The target is a DUF7344 domain-containing protein from Halomicroarcula, and the sequence used here may be just one domain of it.

Target sequence: MPGTSTTQLALTAFDLFQDEQRIRVLELLLEAESPFYCRELILQFQEQASEPAPSEADLLADFHHVHLPIFDEAGVIDYEREQLCVTQINEEKLDALLEATRIVVNSLTEE

The binder is a minibinder of 65 residues, with this starting sequence: SDYEYARQAYADLVIALQEFERDLGSKRLRRRLERAFSIFDNAPNSSDFLKEMSRRAVERLKRAA

Structure prediction before any mutation:
Amino acid sequence: MPGTSTTQLALTAFDLFQDEQRIRVLELLLEAESPFYCRELILQFQEQASEPAPSEADLLADFHHVHLPIFDEAGVIDYEREQLCVTQINEEKLDALLEATRIVVNSLTEE
Amino acid sequence: SDYEYARQAYADLVIALQEFERDLGSKRLRRRLERAFSIFDNAPNSSDFLKEMSRRAVERLKRAA
């Protein structure tokens, strides 16, 4: 397998981490089990949001048109746009991405 | 572009962090880390959130050294 270098993983992480919502979505993906609908992910996001939470309509626009397509392009998920469904999560890619940037990412939740 | 500059600066910073983590006694690697962070921190259009998280990571390693 042609290897994904630490440099390439860091470049991918930079793209993903440009939006704080995407970081929270990434955390939700770590615990999620495919398949699931985009709406299910939005509801989980709203449950963990501080007040006031963004509306479902605003989150749908961002998740469907921006966040999930970016994760799909990065190879982290398979997103079926017509069905609004995440059909697969690439656990190996997700784990590799997080490990390559571990030092930075670990400051999100635990210290 | 500003985006590509910041993107590469972030990748360089990640590498510098990993290298220093493996040799905390190296003053050369410490200085390289500090320079890499300064470049990333001053890059235009990079995320304030990512800059702050990166800053915390740098400070954590420097305290461990």

The site is mostly helical and joins two stretches of the target. One includes the hydrophobic Leu11, Phe14 and Phe17 beside the polar Asp15, Gln18 and Glu20. The other, near the C-terminus, includes Ile103, Val104 and Leu108. The binder meets them mainly with its first and third helices.

All structures and outcomes here are a prediction model's estimates, plausible perhaps, but never measured. Each candidate carries one substitution and is compared with the incumbent, the best design so far.

Changing the binder's arginine 56 to lysine leaves the ranking about where it was. In the third helix, Arg56 only grazes the target's Ser107, and lysine grazes Ser107 and Glu111. The binder's Met53 loses its packing on the target's Val104, at no evident cost. The starting design remains the incumbent.

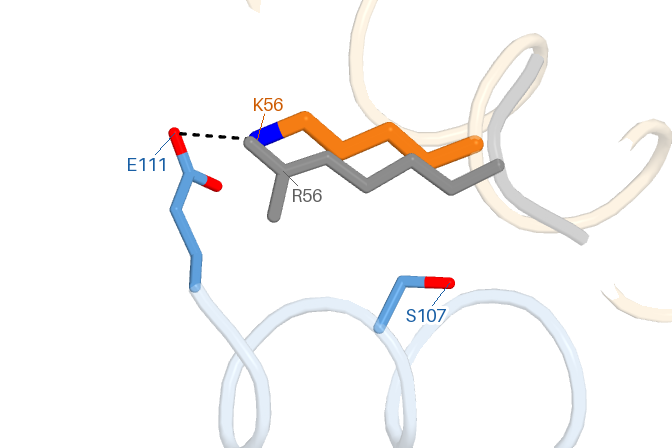
Arginine 56 to lysine near Ser107 and Glu111, with the old side chain gray, the new one orange and target residues blue. In every panel, a dashed line is a polar contact in that particular model; the text goes by what most predictions agree on, which may be fewer bonds.

With glutamine 18 to arginine, in the binder's first helix, the candidate ranks about the same. Glutamine hydrogen bonds to the backbone of the target's Ala100. Arginine keeps that bond, reaches the Glu99 backbone and packs on Thr6 and Ala100. It also brings positive charge close to the target's Arg102, which may cancel those gains. Glutamine stays.

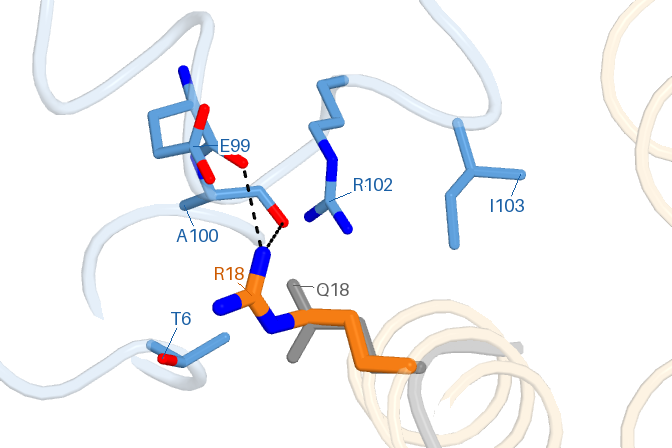
Glutamine 18 to arginine, with the target's Thr6, Glu99, Ala100 and Arg102.

Tyrosine 10 to phenylalanine makes the binder more likely to bind, by the model. In the first helix, tyrosine packs on the target's Phe14, whereas phenylalanine packs on both Phe14 and Val104, bridging the two stretches of the site. Burying a hydroxyl without a partner is costly, so the bare ring probably suits these hydrophobic neighbours better. This candidate becomes the incumbent.

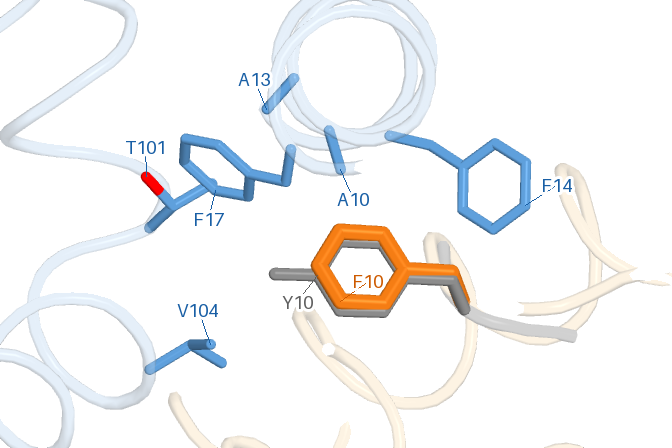
Tyrosine 10 to phenylalanine, with the target's Phe14, Phe17 and Val104.

The candidate with arginine 56 to isoleucine ranks worse. Arginine lightly brushes the target's Ser107, Glu110 and Glu111. Isoleucine packs on Ser107, but the backbone hydrogen bond between the binder's Met53 and that serine disappears. Since lysine was tolerated, this acidic edge may prefer a long, positive side chain to a branched hydrophobic one. Arg56 is kept.

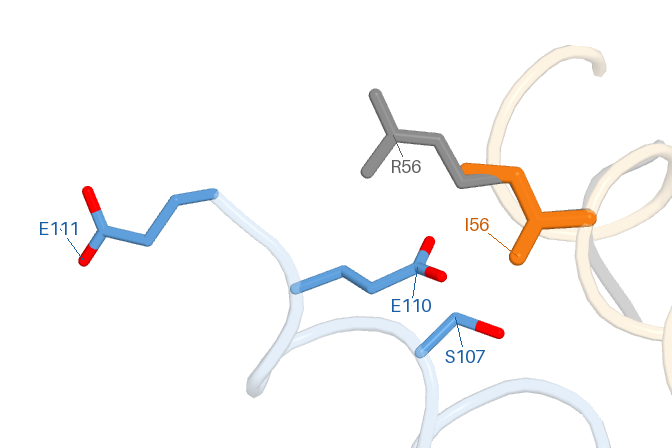
Arginine 56 to isoleucine, with the target's Ser107, Glu110 and Glu111.

Asparagine 45 to glycine, in the loop before the binder's third helix, ranks better. Neither residue does much directly: asparagine skims the target's Gln18, and glycine skims Phe14. However, the binder's Ser46 and Ser47 now hydrogen bond to Gln18, and its Val14 packs on Thr101, while its Arg7 stops packing on Asp15. Glycine allows backbone angles that other residues resist, which may let the loop settle against the target. The new incumbent carries Phe10 and Gly45.

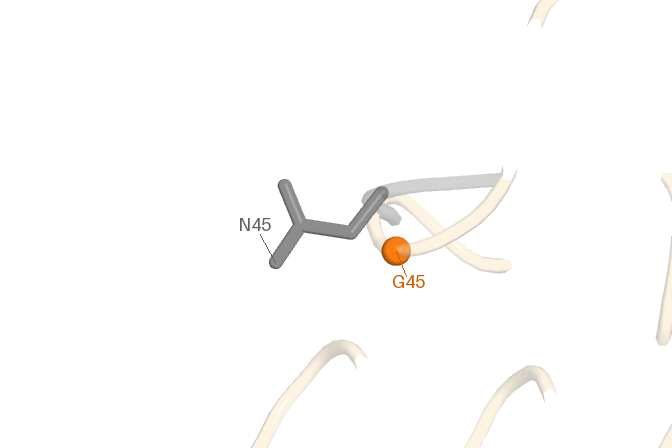
Asparagine 45 to glycine, with no target residue close enough to be drawn.

Arginine 7 to glutamine makes no real difference to the ranking. From the first helix, Arg7 packs on the target's Leu11 and Phe14, hydrogen bonds to the Leu11 backbone and forms a salt bridge with Asp15. Glutamine keeps all but the salt bridge, so that charge pair seems dispensable. Nearby, the binder's Phe10 gains the target's Phe17, while its Val14 loses Thr101. The incumbent stands.

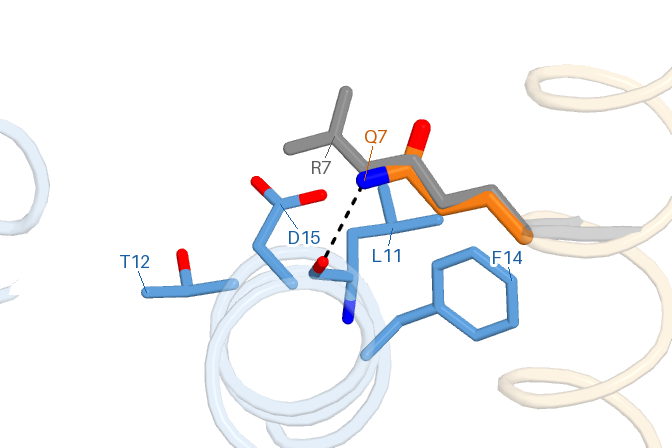
Arginine 7 to glutamine, with the target's Leu11, Phe14 and Asp15.

By the model, arginine 7 to lysine is about as likely to bind as the incumbent. Lysine keeps the packing and the salt bridge to the target's Asp15, but gives up the bond to the Leu11 backbone. The binder's Arg60 also gains a hydrogen bond to the target's Asn106 backbone. Either polar contact at position 7 can apparently be spared alone. Arginine is retained.

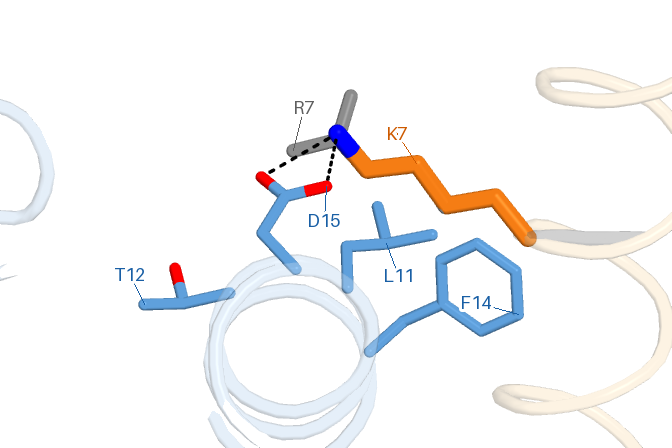
Arginine 7 to lysine, with the target's Leu11, Phe14 and Asp15.

Arginine 7 to tyrosine ranks far worse. The ring still packs on the target's Leu11 and Phe14, but makes neither the backbone hydrogen bond nor the salt bridge. The binder's Ser47 also loses its packing on Gln18 and its bond to that residue's backbone. The cause could be the loss of both polar contacts, or a rigid ring replacing a flexible chain. The substitution is dropped.

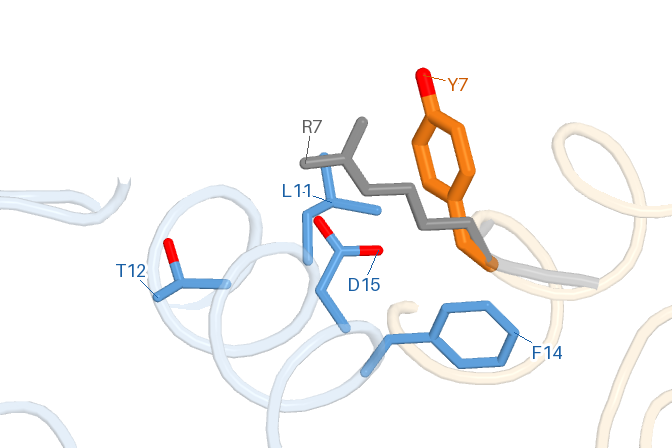
Arginine 7 to tyrosine, with the target's Leu11, Phe14 and Asp15.

With methionine 53 to arginine, in the third helix, the design is more likely to bind, by the model. Methionine packs on the target's Val104 and Leu108 and makes a backbone hydrogen bond to Ser107. Arginine packs on Ser107 and Leu108, forms a salt bridge with Glu20, and hydrogen bonds to the backbones of Ser107, Leu108 and Glu110. The binder's Phe10 gains Phe17, though its Ala57 loses Val104.

Arginine plausibly fits because backbone carbonyls at the end of a helix lack their usual partners, and its charged tip can satisfy them while its stem covers hydrophobic surface. Arg53 joins Phe10 and Gly45 in the incumbent.

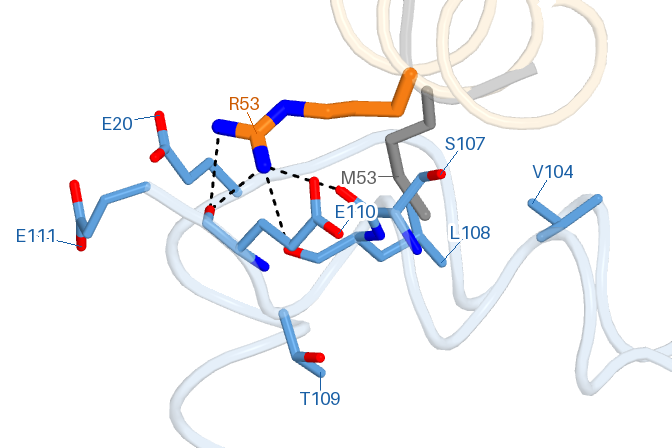
Methionine 53 to arginine, with the target's Glu20, Ser107, Leu108 and Glu110.

Turning phenylalanine 49 to lysine gives a candidate that ranks far worse. Early in the third helix, the ring lies against the target's Asp19, Glu20, Ile23 and Leu108. Lysine packs only on Glu20, without forming a salt bridge. The binder's Ser46 and Ser47 lose hydrogen bonds to Gln18, and gains elsewhere, such as Arg53 packing on Ile23, do not compensate. Despite the nearby acids, this spot seems to need a broad hydrophobic face, and Phe49 stays.

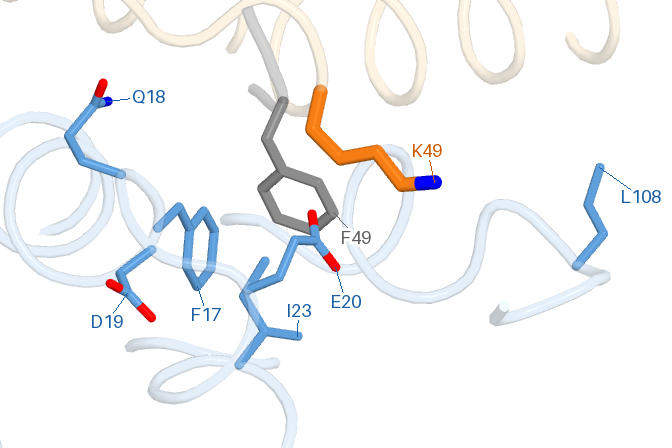
Phenylalanine 49 to lysine, with the target's Asp19, Glu20, Ile23 and Leu108.

Leucine 61 to isoleucine ranks level with the incumbent. Late in the third helix, both side chains make only glancing contact with the target's Ile103, so the change in branching probably has little to act on. The binder's Tyr3 gains packing on the target's Gln18 without evident benefit, and leucine remains.

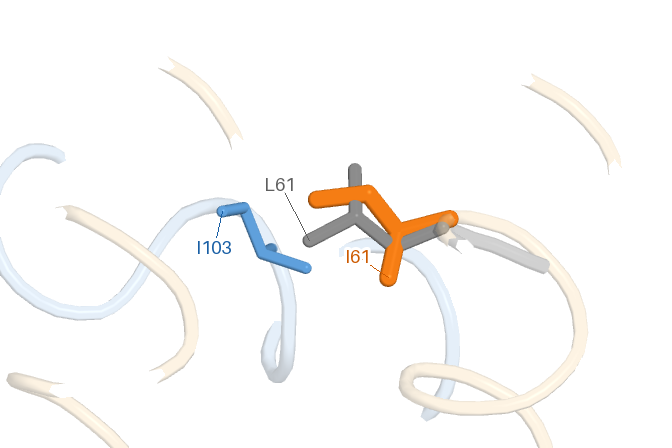
Leucine 61 to isoleucine, with the target's Ile103.

The ranking is likewise essentially unchanged by serine 54 to alanine. This third-helix serine just brushes the target's Val104, and alanine has no lasting contact. The hydroxyl appears to contribute little, and the incumbent is unaltered.

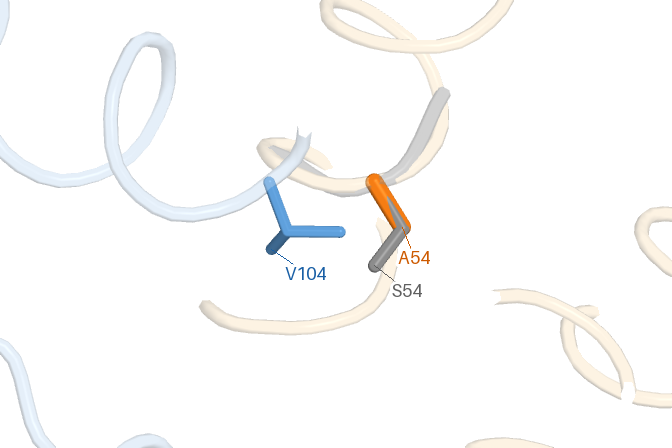
Serine 54 to alanine, with the target's Val104.

Alanine 6 to tyrosine, in the first helix, is less likely to bind, by the model. Alanine packs on the target's Phe14, but the much larger tyrosine scarcely reaches it. The binder's Phe10 trades Phe17 for Ala10 and Thr101, its Val14 loses Thr101, and its Glu21 loses a salt bridge with Arg102. The added bulk may be nudging the helix out of place. Alanine is kept.

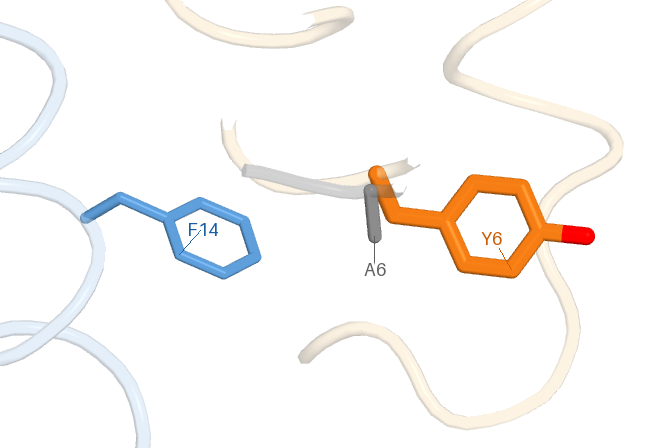
Alanine 6 to tyrosine, with the target's Phe14.

Serine 46 to asparagine, in the binder's loop, ranks far worse. Serine packs on the target's Phe14 and hydrogen bonds to Gln18, whereas asparagine only grazes Phe14. The neighbouring Ser47 loses its own hydrogen bonds to Gln18 too. New contacts from the first helix to the target's Asp15 and Ala100 do not make up for this. The loop probably needs serine's small size to sit so close, and it keeps Ser46.

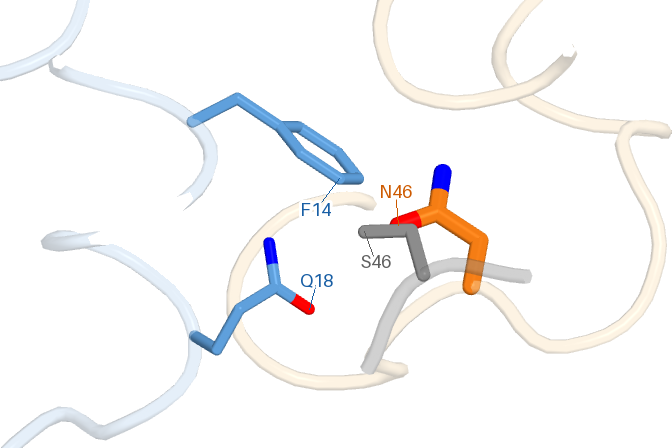
Serine 46 to asparagine, with the target's Phe14 and Gln18.

With arginine 7 to phenylalanine, the design is far less likely to bind, by the model. No reliable placement of the binder emerges, so there are no new contacts to compare with arginine's on the target's Leu11, Phe14 and Asp15. Together with tyrosine, glutamine and lysine, this suggests that the position suits a flexible polar chain and resists aromatic rings. The incumbent holds.

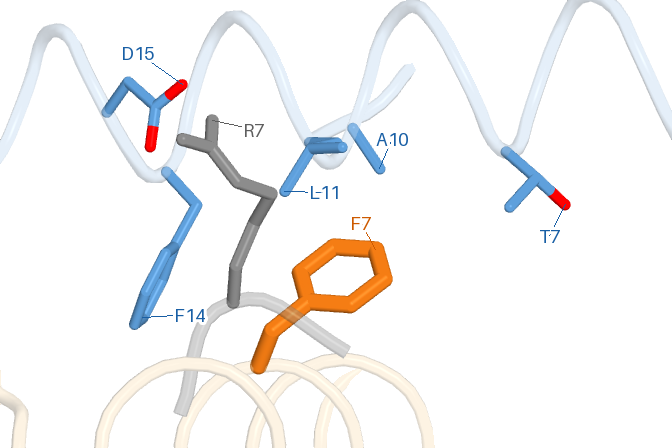
Arginine 7 to phenylalanine, with the target's Leu11, Phe14 and Asp15.

The candidate carrying leucine 17 to tyrosine ranks far worse. Both residues pack on the target's Ile103, but contacts change along the first helix. The binder's Phe10 loses Phe17, its Val14 loses Thr101, and its Ile15 slides from Thr6 to Thr7, while its Leu13 gains Ile103. The larger ring may disturb how the helix lies, although the contacts do not fully explain so large a drop. Leucine stays.

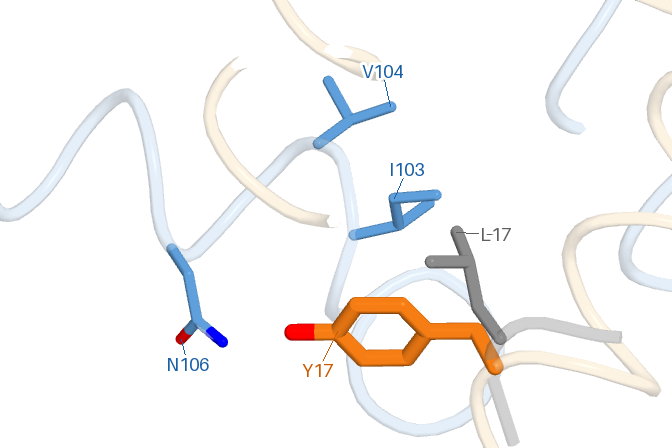
Leucine 17 to tyrosine, with the target's Ile103, Val104 and Asn106.

Alanine 6 to leucine also ranks far worse. Leucine still packs on the target's Phe14, but the binder shifts, and its Phe10, Val14 and Ile15 lose Phe17, Thr101 and Thr6 respectively. As with tyrosine, there seems to be too little room for a large side chain, even a hydrophobic one. The substitution is not adopted.

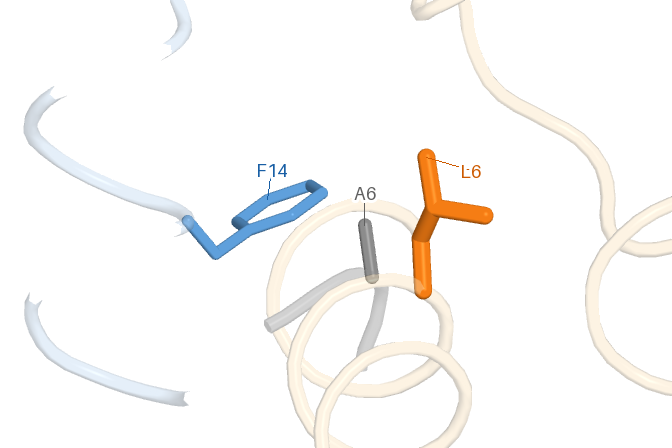
Alanine 6 to leucine, with the target's Phe14.

The best design overall combines tyrosine 10 to phenylalanine, asparagine 45 to glycine and methionine 53 to arginine. It ranks far better than the start, and its interface is predicted with confidence.

Final sequence: SDYEYARQAFADLVIALQEFERDLGSKRLRRRLERAFSIFDNAPGSSDFLKERSRRAVERLKRAA

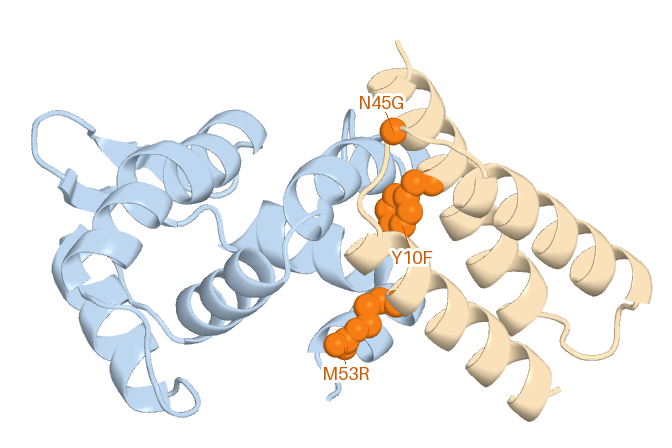
The whole final complex, with the target pale blue, the binder pale orange and the side chains that differ from the start as orange spheres.

The predictions favor a close hydrophobic fit around the target's Phe14, which the binder surrounds with Tyr3, Ala6, Arg7, Phe10, Phe40, Ser46 and Leu50. They favor a small residue at binder position 6, a ring without a hydroxyl at 10, leucine at 17 against Ile103, and phenylalanine at 49 against Ile23 and Leu108.

Around that core, they favor well-placed polar groups: a flexible polar side chain at 7, a Gly45–Ser46–Ser47 loop holding the target's Gln18, and arginine at 53 linking Glu20 to the backbone near the target's C-terminus. Positions 18, 54 and 61 tolerate the substitutions tried, and 56 accepts either arginine or lysine. The changes to avoid, by the model, are extra bulk at 6, 17 or 46, aromatic rings at 7, lysine at 49 and isoleucine at 56.